Student: A glutamate lies among the hydrophobic side chains of this site, on an SCP2 domain-containing protein from Pseudomonadota. The target sequence is MSRPAKYVQGSPGWFDMIGALLCEAIAQEGPDPHLEWSFVERYSDGFELAPGLIQGIRLDIRSGEARYRVGVGREEAGDATVDVTSATARELNRLPQAEPGFDRMMAAALAAGSLRIEGDLTPIAAALSKTHDEIVARTV

The starting antibody Fv is VH: EVQLQESGPGLVKPGGSLSLSCAASGFLFRNFIMSWVRQTPERGLEWVAYIGQTGKKKYAPSTVKGRFTVSRDNAKNTLYLQMNSLTSEDTAVYYCAAGVQYAGYHKEYWGQGTLVTVSS VL: DIQMTQSPASLSASVGDRVTITCRASENVYKYLAWYQQKPGKSPKLLVYNADTLYEGVPSRFSGSGSGTDFSLTISSLQPEDFATYYCQHLHRPPYTFGSGTKLEIK

Predicted structure:
């Protein structure tokens, strides 16, 4: 039996893994075919992956389907946008959501401003919750 | 300790105006979506409005009918509801609520509610 | 507007009973549904979100299920503190309407 591949936090391959997991989870939910909605997560201290695109991911739900892109503009926003420092993202992605430290670290990150959330995440909330522990398992 | 405290009870005549406020403490207000929900024995719970972290607003159109404005002041950790052209149907207990959800993290807080009475 | 129909409107039960409360949406709300508990003179308390996920601190005797238009809240063994009014709310698109409530009373 083989273990899943592991990806370096914040690498393009890591964001590809996240996008694939999220799109699969959304597909299993059967999204509203009339929903048009977008999500951006970016590293506030992110380095460029390509000209004009920093560490981050954009996900679009449209026509009953989710698609994603690795790398986002510095000012790019979705209907919901998350800004997180790379250090905070790393700490949170080492914690399965059942760990008592998960909630404390999330609360501390929000309080410090190293994690900021803008907009209504409801359309992606179930997918984010379902995939978190798998993301933790595949992150180095 | 988390607290949401709505302004005290209000009594206003039909056609009048009232501004509600909700003071928040114990959490980082700017990271939360803020909402107003009202309640009567006849109609139960009614969602009224929300305002996102960056100020995007949504209203229940048949409830509000263009008469209410939600706003927030992140520096003062305060949510507001300006209510105009009030009728007796606007008599209710008004709650403020705060919510944030990301990954497996979900926090939701409610105030104790404040009674608004619209009566002659 | 999406209408949320709860049933029953009221229910009498004894401590230790298993009860199920239902909620039906007038159109598909997928899994964007929450359940609340409210006691007289108090604000609503979140029990379940995303149809089946328990909010932190909610006892495991509570469970939610369903998707699309048909949803249930089940309490597996009633405790004295569970006698309250229960509301569903969809969160699919504004306005985020609530059901009319189910009052659970001690028999």
């Amino acid at each position: 039996m083989s273990r899943p591949a592991k990806y370096v936090q914040g690498s393009p391959g890591w964001f590809d893994m996240i996008g694939a997991l999220l799109c699969e989870a959304i597909a299993q939910e059967g999204p509203d075919p009339h929903l048009e909605w977008s999500f951006v997560e970016r590293y506030s201290d992110g380095f460029e992956l390509a000209p004009g695109l920093i560490q981050g991911i954009r996900l679009d739900i449209r026509s009953g389907e989710a698609r994603y892109r690795v790398g986002v503009g510095r000012e790019e926003a979705g209907d919901a946008t998350v800004d997180v420092t790379s250090a905070t993202a790393r700490e949170l992605n080492r914690l399965p959501q059942a760990e008592p430290g998960f909630d404390r670290m999330m609360a501390a990150a929000l309080a410090a401003g190293s994690l900021r959330i803008e907009g209504d995440l409801t359309p992606i909330a179930a997918a984010l919750s379902k995939t978190h522990d798998e993301i933790v398992a595949r992150t180095v | 300790e988390v607290q949401l405290q709505e302004s005290g009870p209000g009594l206003v005549k039909p056609g009048g105006s009232l501004s509600l406020s909700c003071a928040a403490s114990g959490f980082l207000f700017r990271n939360f979506i803020m909402s107003w929900v009202r309640q009567t024995p006849e109609r139960g719970l009614e969602w009224v409005a929300y305002i996102g972290q960056t100020g995007k607003k949504k209203y229940a159109p048949s409830t509000v009918k263009g008469r209410f404005t939600v706003s927030r002041d992140n520096a003062k950790n305060t949510l507001y509801l300006q209510m105009n052209s009030l009728t007796s149907e606007d008599t209710a207990v008004y709650y403020c609520a705060a919510g944030v959800q990301y990954a497996g993290y979900h926090k939701e807080y409610w105030g104790q509610g404040t009674l608004v009475t619209v009566s002659s | 507007d999406i209408q949320m129909t709860q049933s029953p409107a009221s229910l009498s039960a004894s401590v230790g009973d298993r009860v199920t409360i239902t909620c039906r949406a007038s159109e598909n709300v997928y899994k964007y549904l929450a359940w609340y508990q409210q006691k007289p003179g108090k604000s609503p308390k979140l029990l379940v979100y995303n149809a089946d996920t328990l909010y932190e601190g909610v006892p495991s005797r509570f469970s939610g299920s369903g998707s699309g238009t048909d949803f249930s809240l089940t309490i597996s063994s009633l405790q004295p503190e569970d006698f309250a009014t229960y509301y569903c709310q969809h969160l699919h698109r504004p306005p985020y309407t609530f059901g009319s409530g189910t009052k659970l009373e001690i028999k």

Where does that glutamate fit in?

Tutor: It is E41, and it hydrogen bonds to VH Y102. Antibody residues carry VH or VL, numbered sequentially along each chain; the rest are the target's. Every structure and outcome here is predicted, and none is measured.

Student: The first candidate is VL Y96R, replacing a tyrosine that hydrogen bonds to D120. How does it fare?

Tutor: It ranks higher and becomes the running best. Arginine forms a salt bridge with D120 and a hydrogen bond to T122, so complementary charge probably helps.

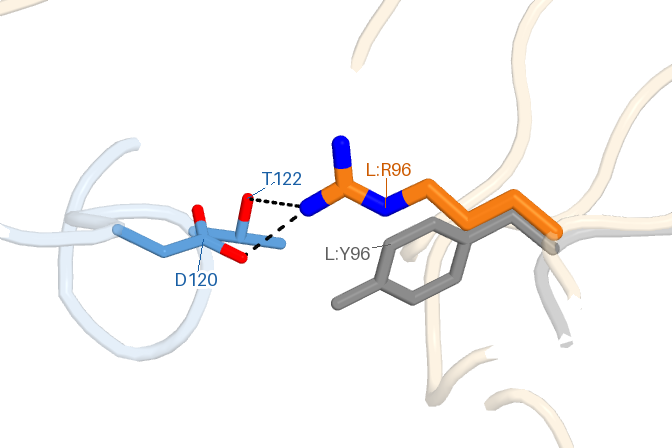
VL Y96R beside D120 and T122, with the old side chain gray, the new one orange and target residues blue. Here and below, any dashes link polar atoms that lie close in one sampled model; a bond that most other predictions lack is treated as absent in the text.

Student: What about VH Q53V with VL R96K? The glutamine touches E118 and bonds to the I117 and G119 backbone; the arginine holds D120 and T122.

Tutor: The pair ranks lower. Valine still touches E118 and lysine keeps the salt bridge, but those hydrogen bonds vanish. Either loss could be responsible.

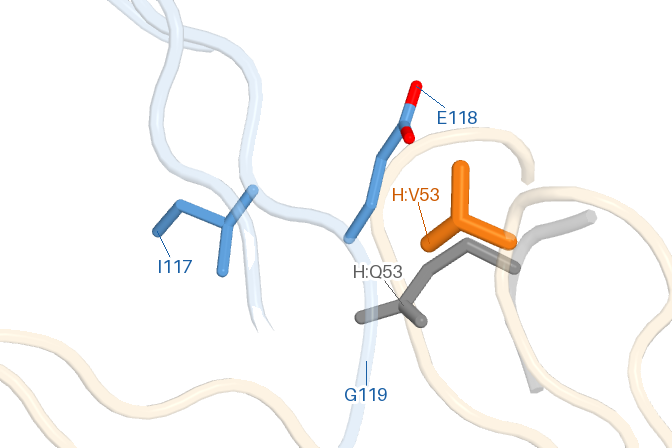
VH Q53V with I117, E118 and G119.

Student: And VH Y102F with VL L91S? Besides bonding to E41, the tyrosine nestles among V82, M106, L115, I117, L121 and L128. The leucine grazes T122.

Tutor: This is expected to hurt. Phenylalanine keeps the hydrophobic contacts but has no hydroxyl for E41, while serine still grazes T122. The missing bond is the likelier cause, though it isn't isolated.

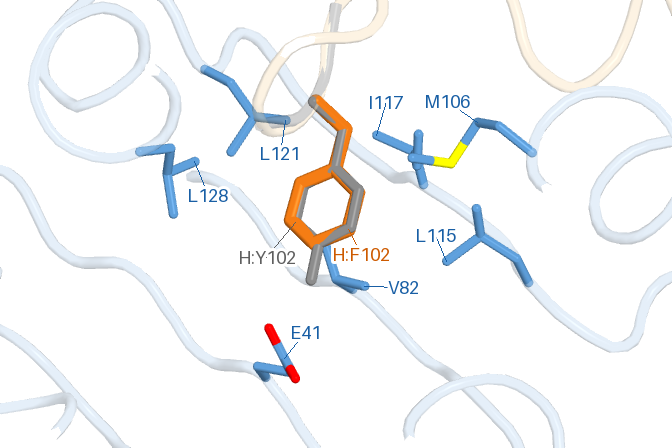
VH Y102F among E41 and its hydrophobic neighbors.

Student: Next come VH T54S, Q101E and H106K. The threonine rests on E118, the glutamine on A125, and the histidine has no steady partner.

Tutor: Together they rank higher, and all carry forward. Serine hydrogen bonds to E118, glutamate stays on A125, and lysine finds no partner. VH N31 also bonds to the I117 backbone. The added bonds may explain the gain, but no single replacement can claim it.

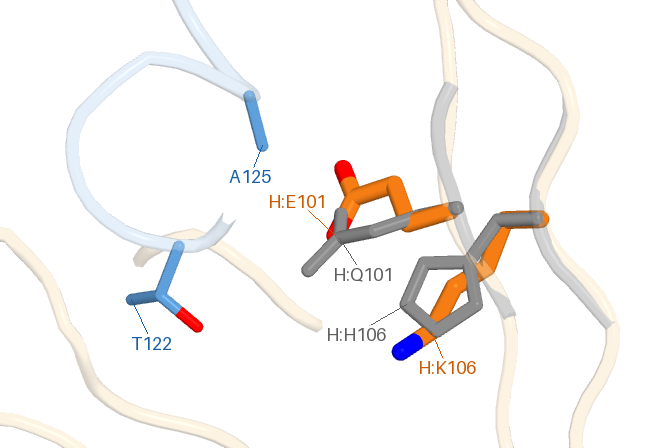
VH Q101E and H106K, with T122 and A125.

Student: Suppose VH I33Y joins VL Y30V. The isoleucine touches D120; the tyrosine lies against P31 and D32, bonding to the latter.

Tutor: The ranking hardly moves, so the running best stays. The new tyrosine has no steady contact, and valine touches E29 instead. The old contacts seem dispensable, or their loss is offset.

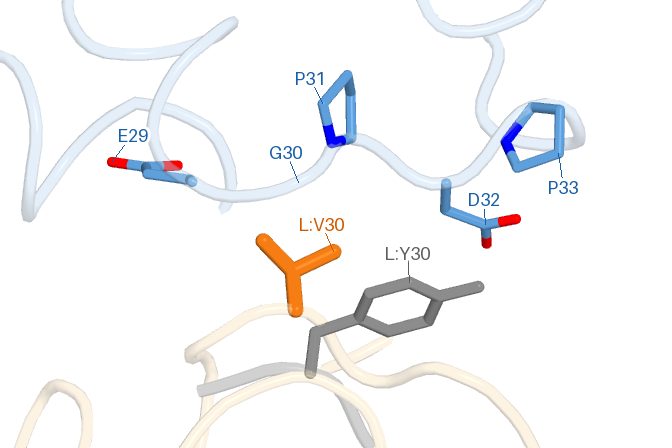
VL Y30V beside target residues E29 through P33.

Student: What does VH Y105G do? That ring lies across D103, M106, A107 and L110.

Tutor: It ranks far lower, and the complex can no longer be modelled with confidence. Glycine removes a broad surface against the helix and may also loosen CDR-H3.

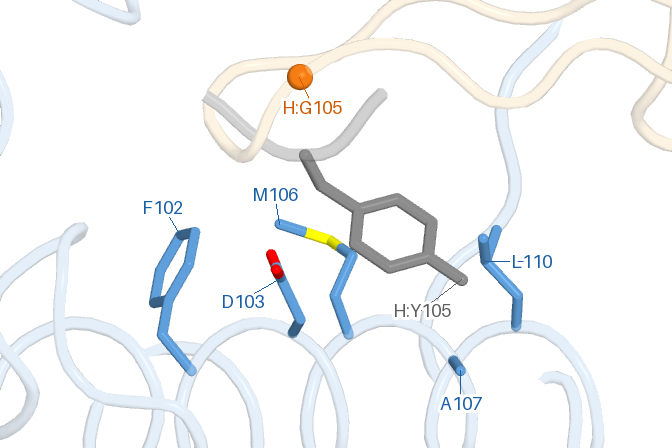
VH Y105G with F102, D103, M106, A107 and L110.

Student: And VH V100I, where valine only brushes I117?

Tutor: It comes out about level and isn't kept. Isoleucine reaches L110 and I117, but VH N31 loses its backbone bond, perhaps cancelling any benefit.

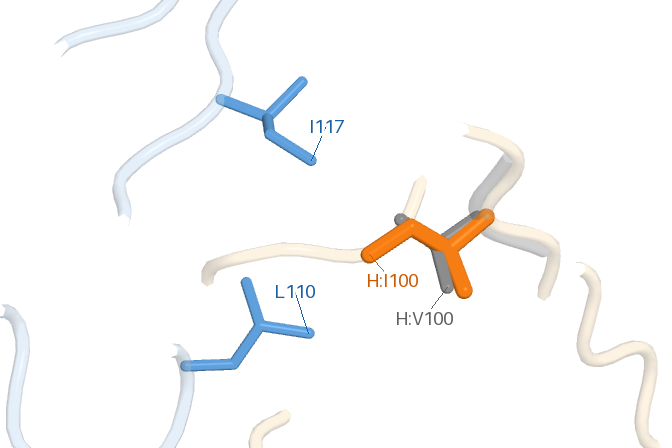
VH V100I beside L110 and I117.

Student: How about VH L28I, S54T and A103I? The leucine touches L110 and A111, the serine bonds to E118, and the alanine skims Q97, F102, M106, L128, S129 and H132.

Tutor: No clear change is expected. VH I28 keeps only A111, threonine preserves the E118 bonds, and VH I103 meets F102 and H132. Meanwhile VH K107 loses its salt bridge to D103, so gains and losses may balance.

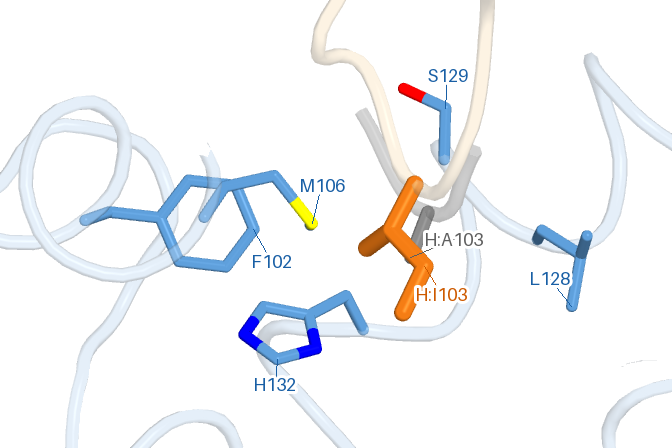
VH A103I with F102, M106, L128, S129 and H132.

Student: Then VH R30D, VH Q53E and VL Y30L? The arginine sits near the like-charged R116, the glutamine touches E118 and bonds to the G119 backbone, and the tyrosine contacts P31 and D32.

Tutor: The combination ranks lower. Aspartate finds no steady partner, and leucine only skims E29 and G30. Glutamate keeps the glutamine's contacts but brings negative charge beside E118, one possible cost among several.

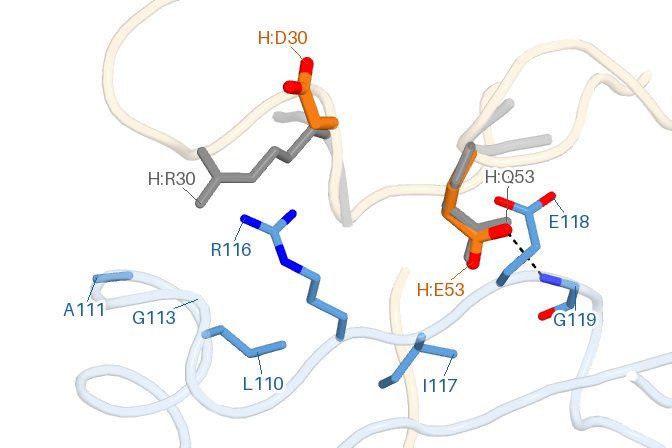
VH Q53E and R30D near R116, I117, E118 and G119.

Student: What of VH N31D, I33P and Y102D? The asparagine contacts L110 and the I117 backbone, the isoleucine touches D120, and the tyrosine fills the pocket by E41.

Tutor: They are expected to hurt badly, and no reliable binding arrangement emerges. Aspartate would put a charge in a greasy pocket beside another acid, though the other replacements may contribute.

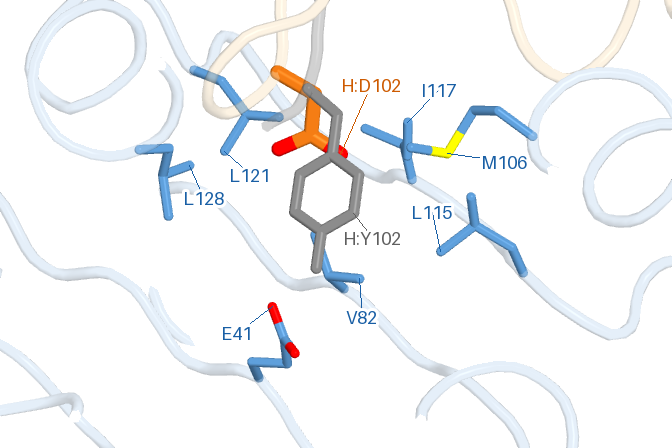
VH Y102D laid onto the earlier design's pose, among E41 and its hydrophobic neighbors.

Student: Now take VH G52E with V100F. The glycine has no steady contact, and the valine brushes I117.

Tutor: This candidate ranks higher and becomes the running best. Phenylalanine settles against L110 and I117, while glutamate touches G119 despite nearing E118. New backbone hydrogen bonds link VH N31 to L115 and VH A103 to Q97. Isoleucine reached the same hydrophobic pair without a gain, so ring shape may matter, or the glutamate may.

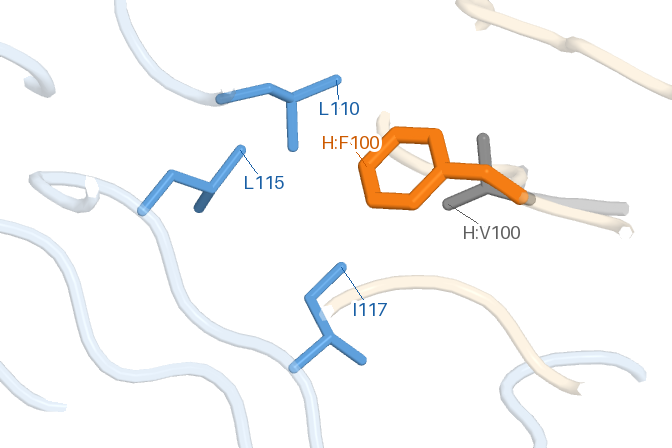
VH V100F with L110, L115 and I117.

Student: Does reverting with VH K106H matter? The lysine has no lasting target contact.

Tutor: The rank is essentially unchanged, and lysine stays. Histidine makes no contact either, suggesting this position contributed little to the earlier gain.

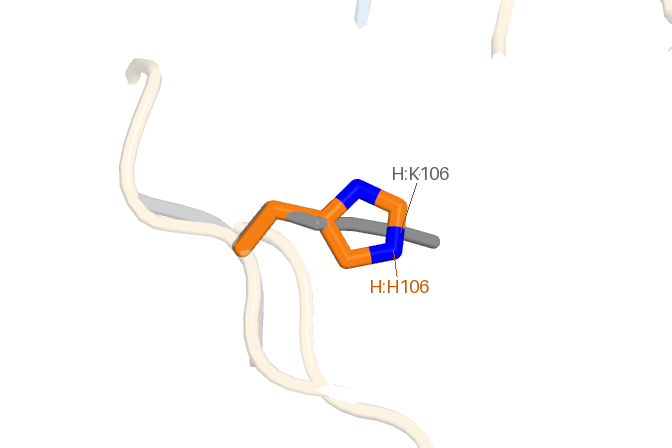
VH K106H, with no target residue close enough to draw.

Student: And VH F29L with VL D52K, where neither original residue steadily touches the target?

Tutor: Again the result is about even. Both new residues stay off the target, and a salt bridge appearing between VL K31 and E29 brings no evident benefit.

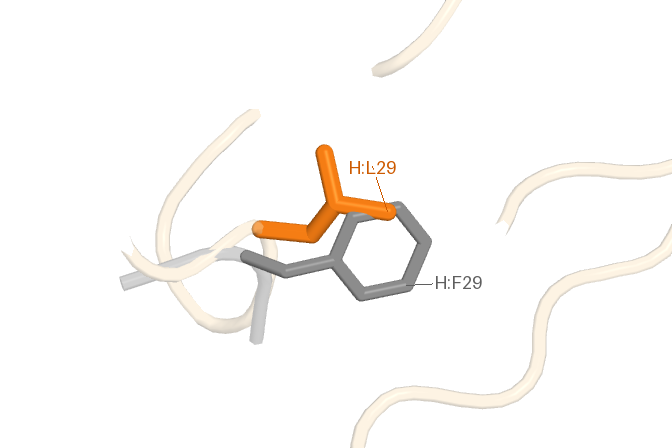
VH F29L, with no target residue close enough to draw.

Student: What happens with VH E101N? The glutamate leans on A125.

Tutor: It neither helps nor hurts appreciably. Asparagine only grazes L121 and A125, so the negative charge appears unnecessary.

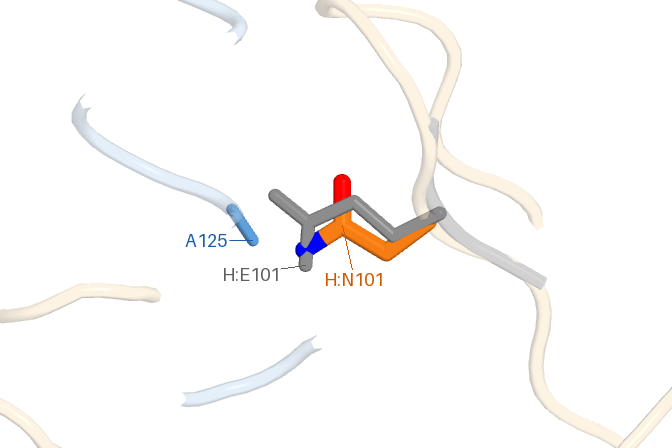
VH E101N beside A125.

Student: Consider VH E52G, S54T and F100V. Those residues currently touch G119, bond to E118, and rest against L110 and I117, respectively.

Tutor: Reverting them is expected to hurt. Glycine loses contact, threonine touches E118 without bonding, and valine merely brushes I117. The backbone bonds to L115 and Q97 also go. Threonine was tolerated in an earlier combination, so the other reversions are likelier culprits.

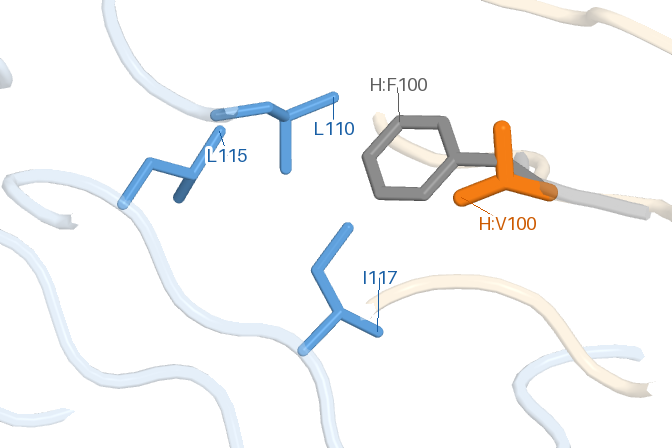
VH F100V with L110, L115 and I117.

Student: And VH F100Y alone, altering the ring against L110 and I117?

Tutor: Tyrosine ranks lower. It keeps both contacts, but the VH A103 bond to Q97 disappears. Its hydroxyl may suit this hydrophobic patch poorly or nudge the loop.

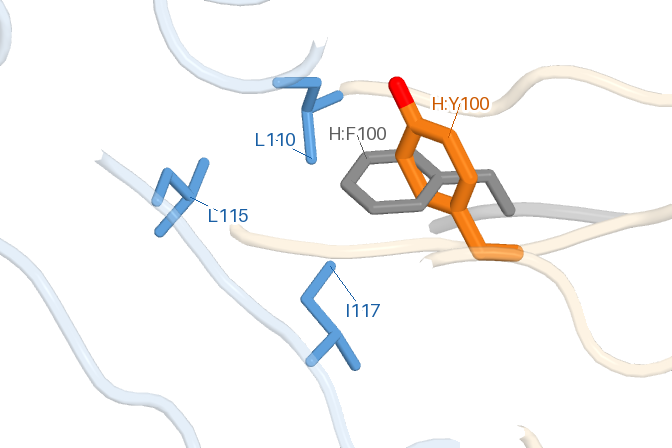
VH F100Y with L110, L115 and I117.

Student: Which design is best overall?

Tutor: The one carrying VL Y96R and VH G52E, T54S, V100F, Q101E and H106K. It ranks far higher than the start, with a confidently predicted interface: VH: EVQLQESGPGLVKPGGSLSLSCAASGFLFRNFIMSWVRQTPERGLEWVAYIEQSGKKKYAPSTVKGRFTVSRDNAKNTLYLQMNSLTSEDTAVYYCAAGFEYAGYKKEYWGQGTLVTVSS VL: DIQMTQSPASLSASVGDRVTITCRASENVYKYLAWYQQKPGKSPKLLVYNADTLYEGVPSRFSGSGSGTDFSLTISSLQPEDFATYYCQHLHRPPRTFGSGTKLEIK

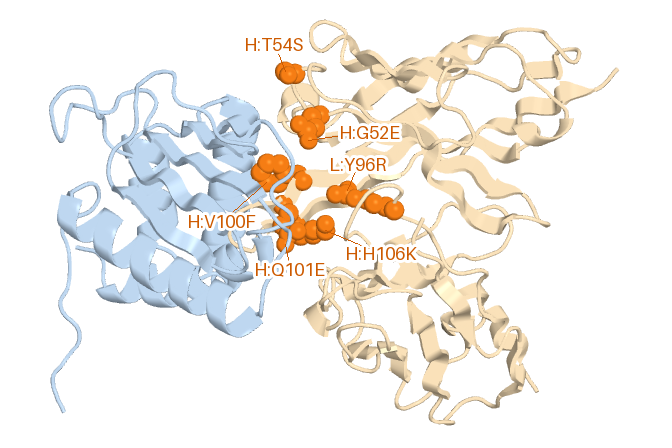
The final complex, with the target pale blue, the binder pale orange and changed side chains as orange spheres.

Student: So what does this target want?

Tutor: The predictions favor a CDR-H3 rich in aromatics: tyrosine at VH 102 to fill the pocket and reach E41, tyrosine at VH 105 against the M106 helix, and phenylalanine at VH 100 against L110 and I117. Around these, they favor arginine at VL 96 facing D120 and, less certainly, neutral hydrogen bonders at VH 31, 53 and 54 along the stretch from L115 to G119. VH 101 and 106 tolerate the alternatives tried. They argue against glycine at VH 105, a hydroxyl on the VH 100 ring and, judging from combined replacements, an acid at VH 53 or 102.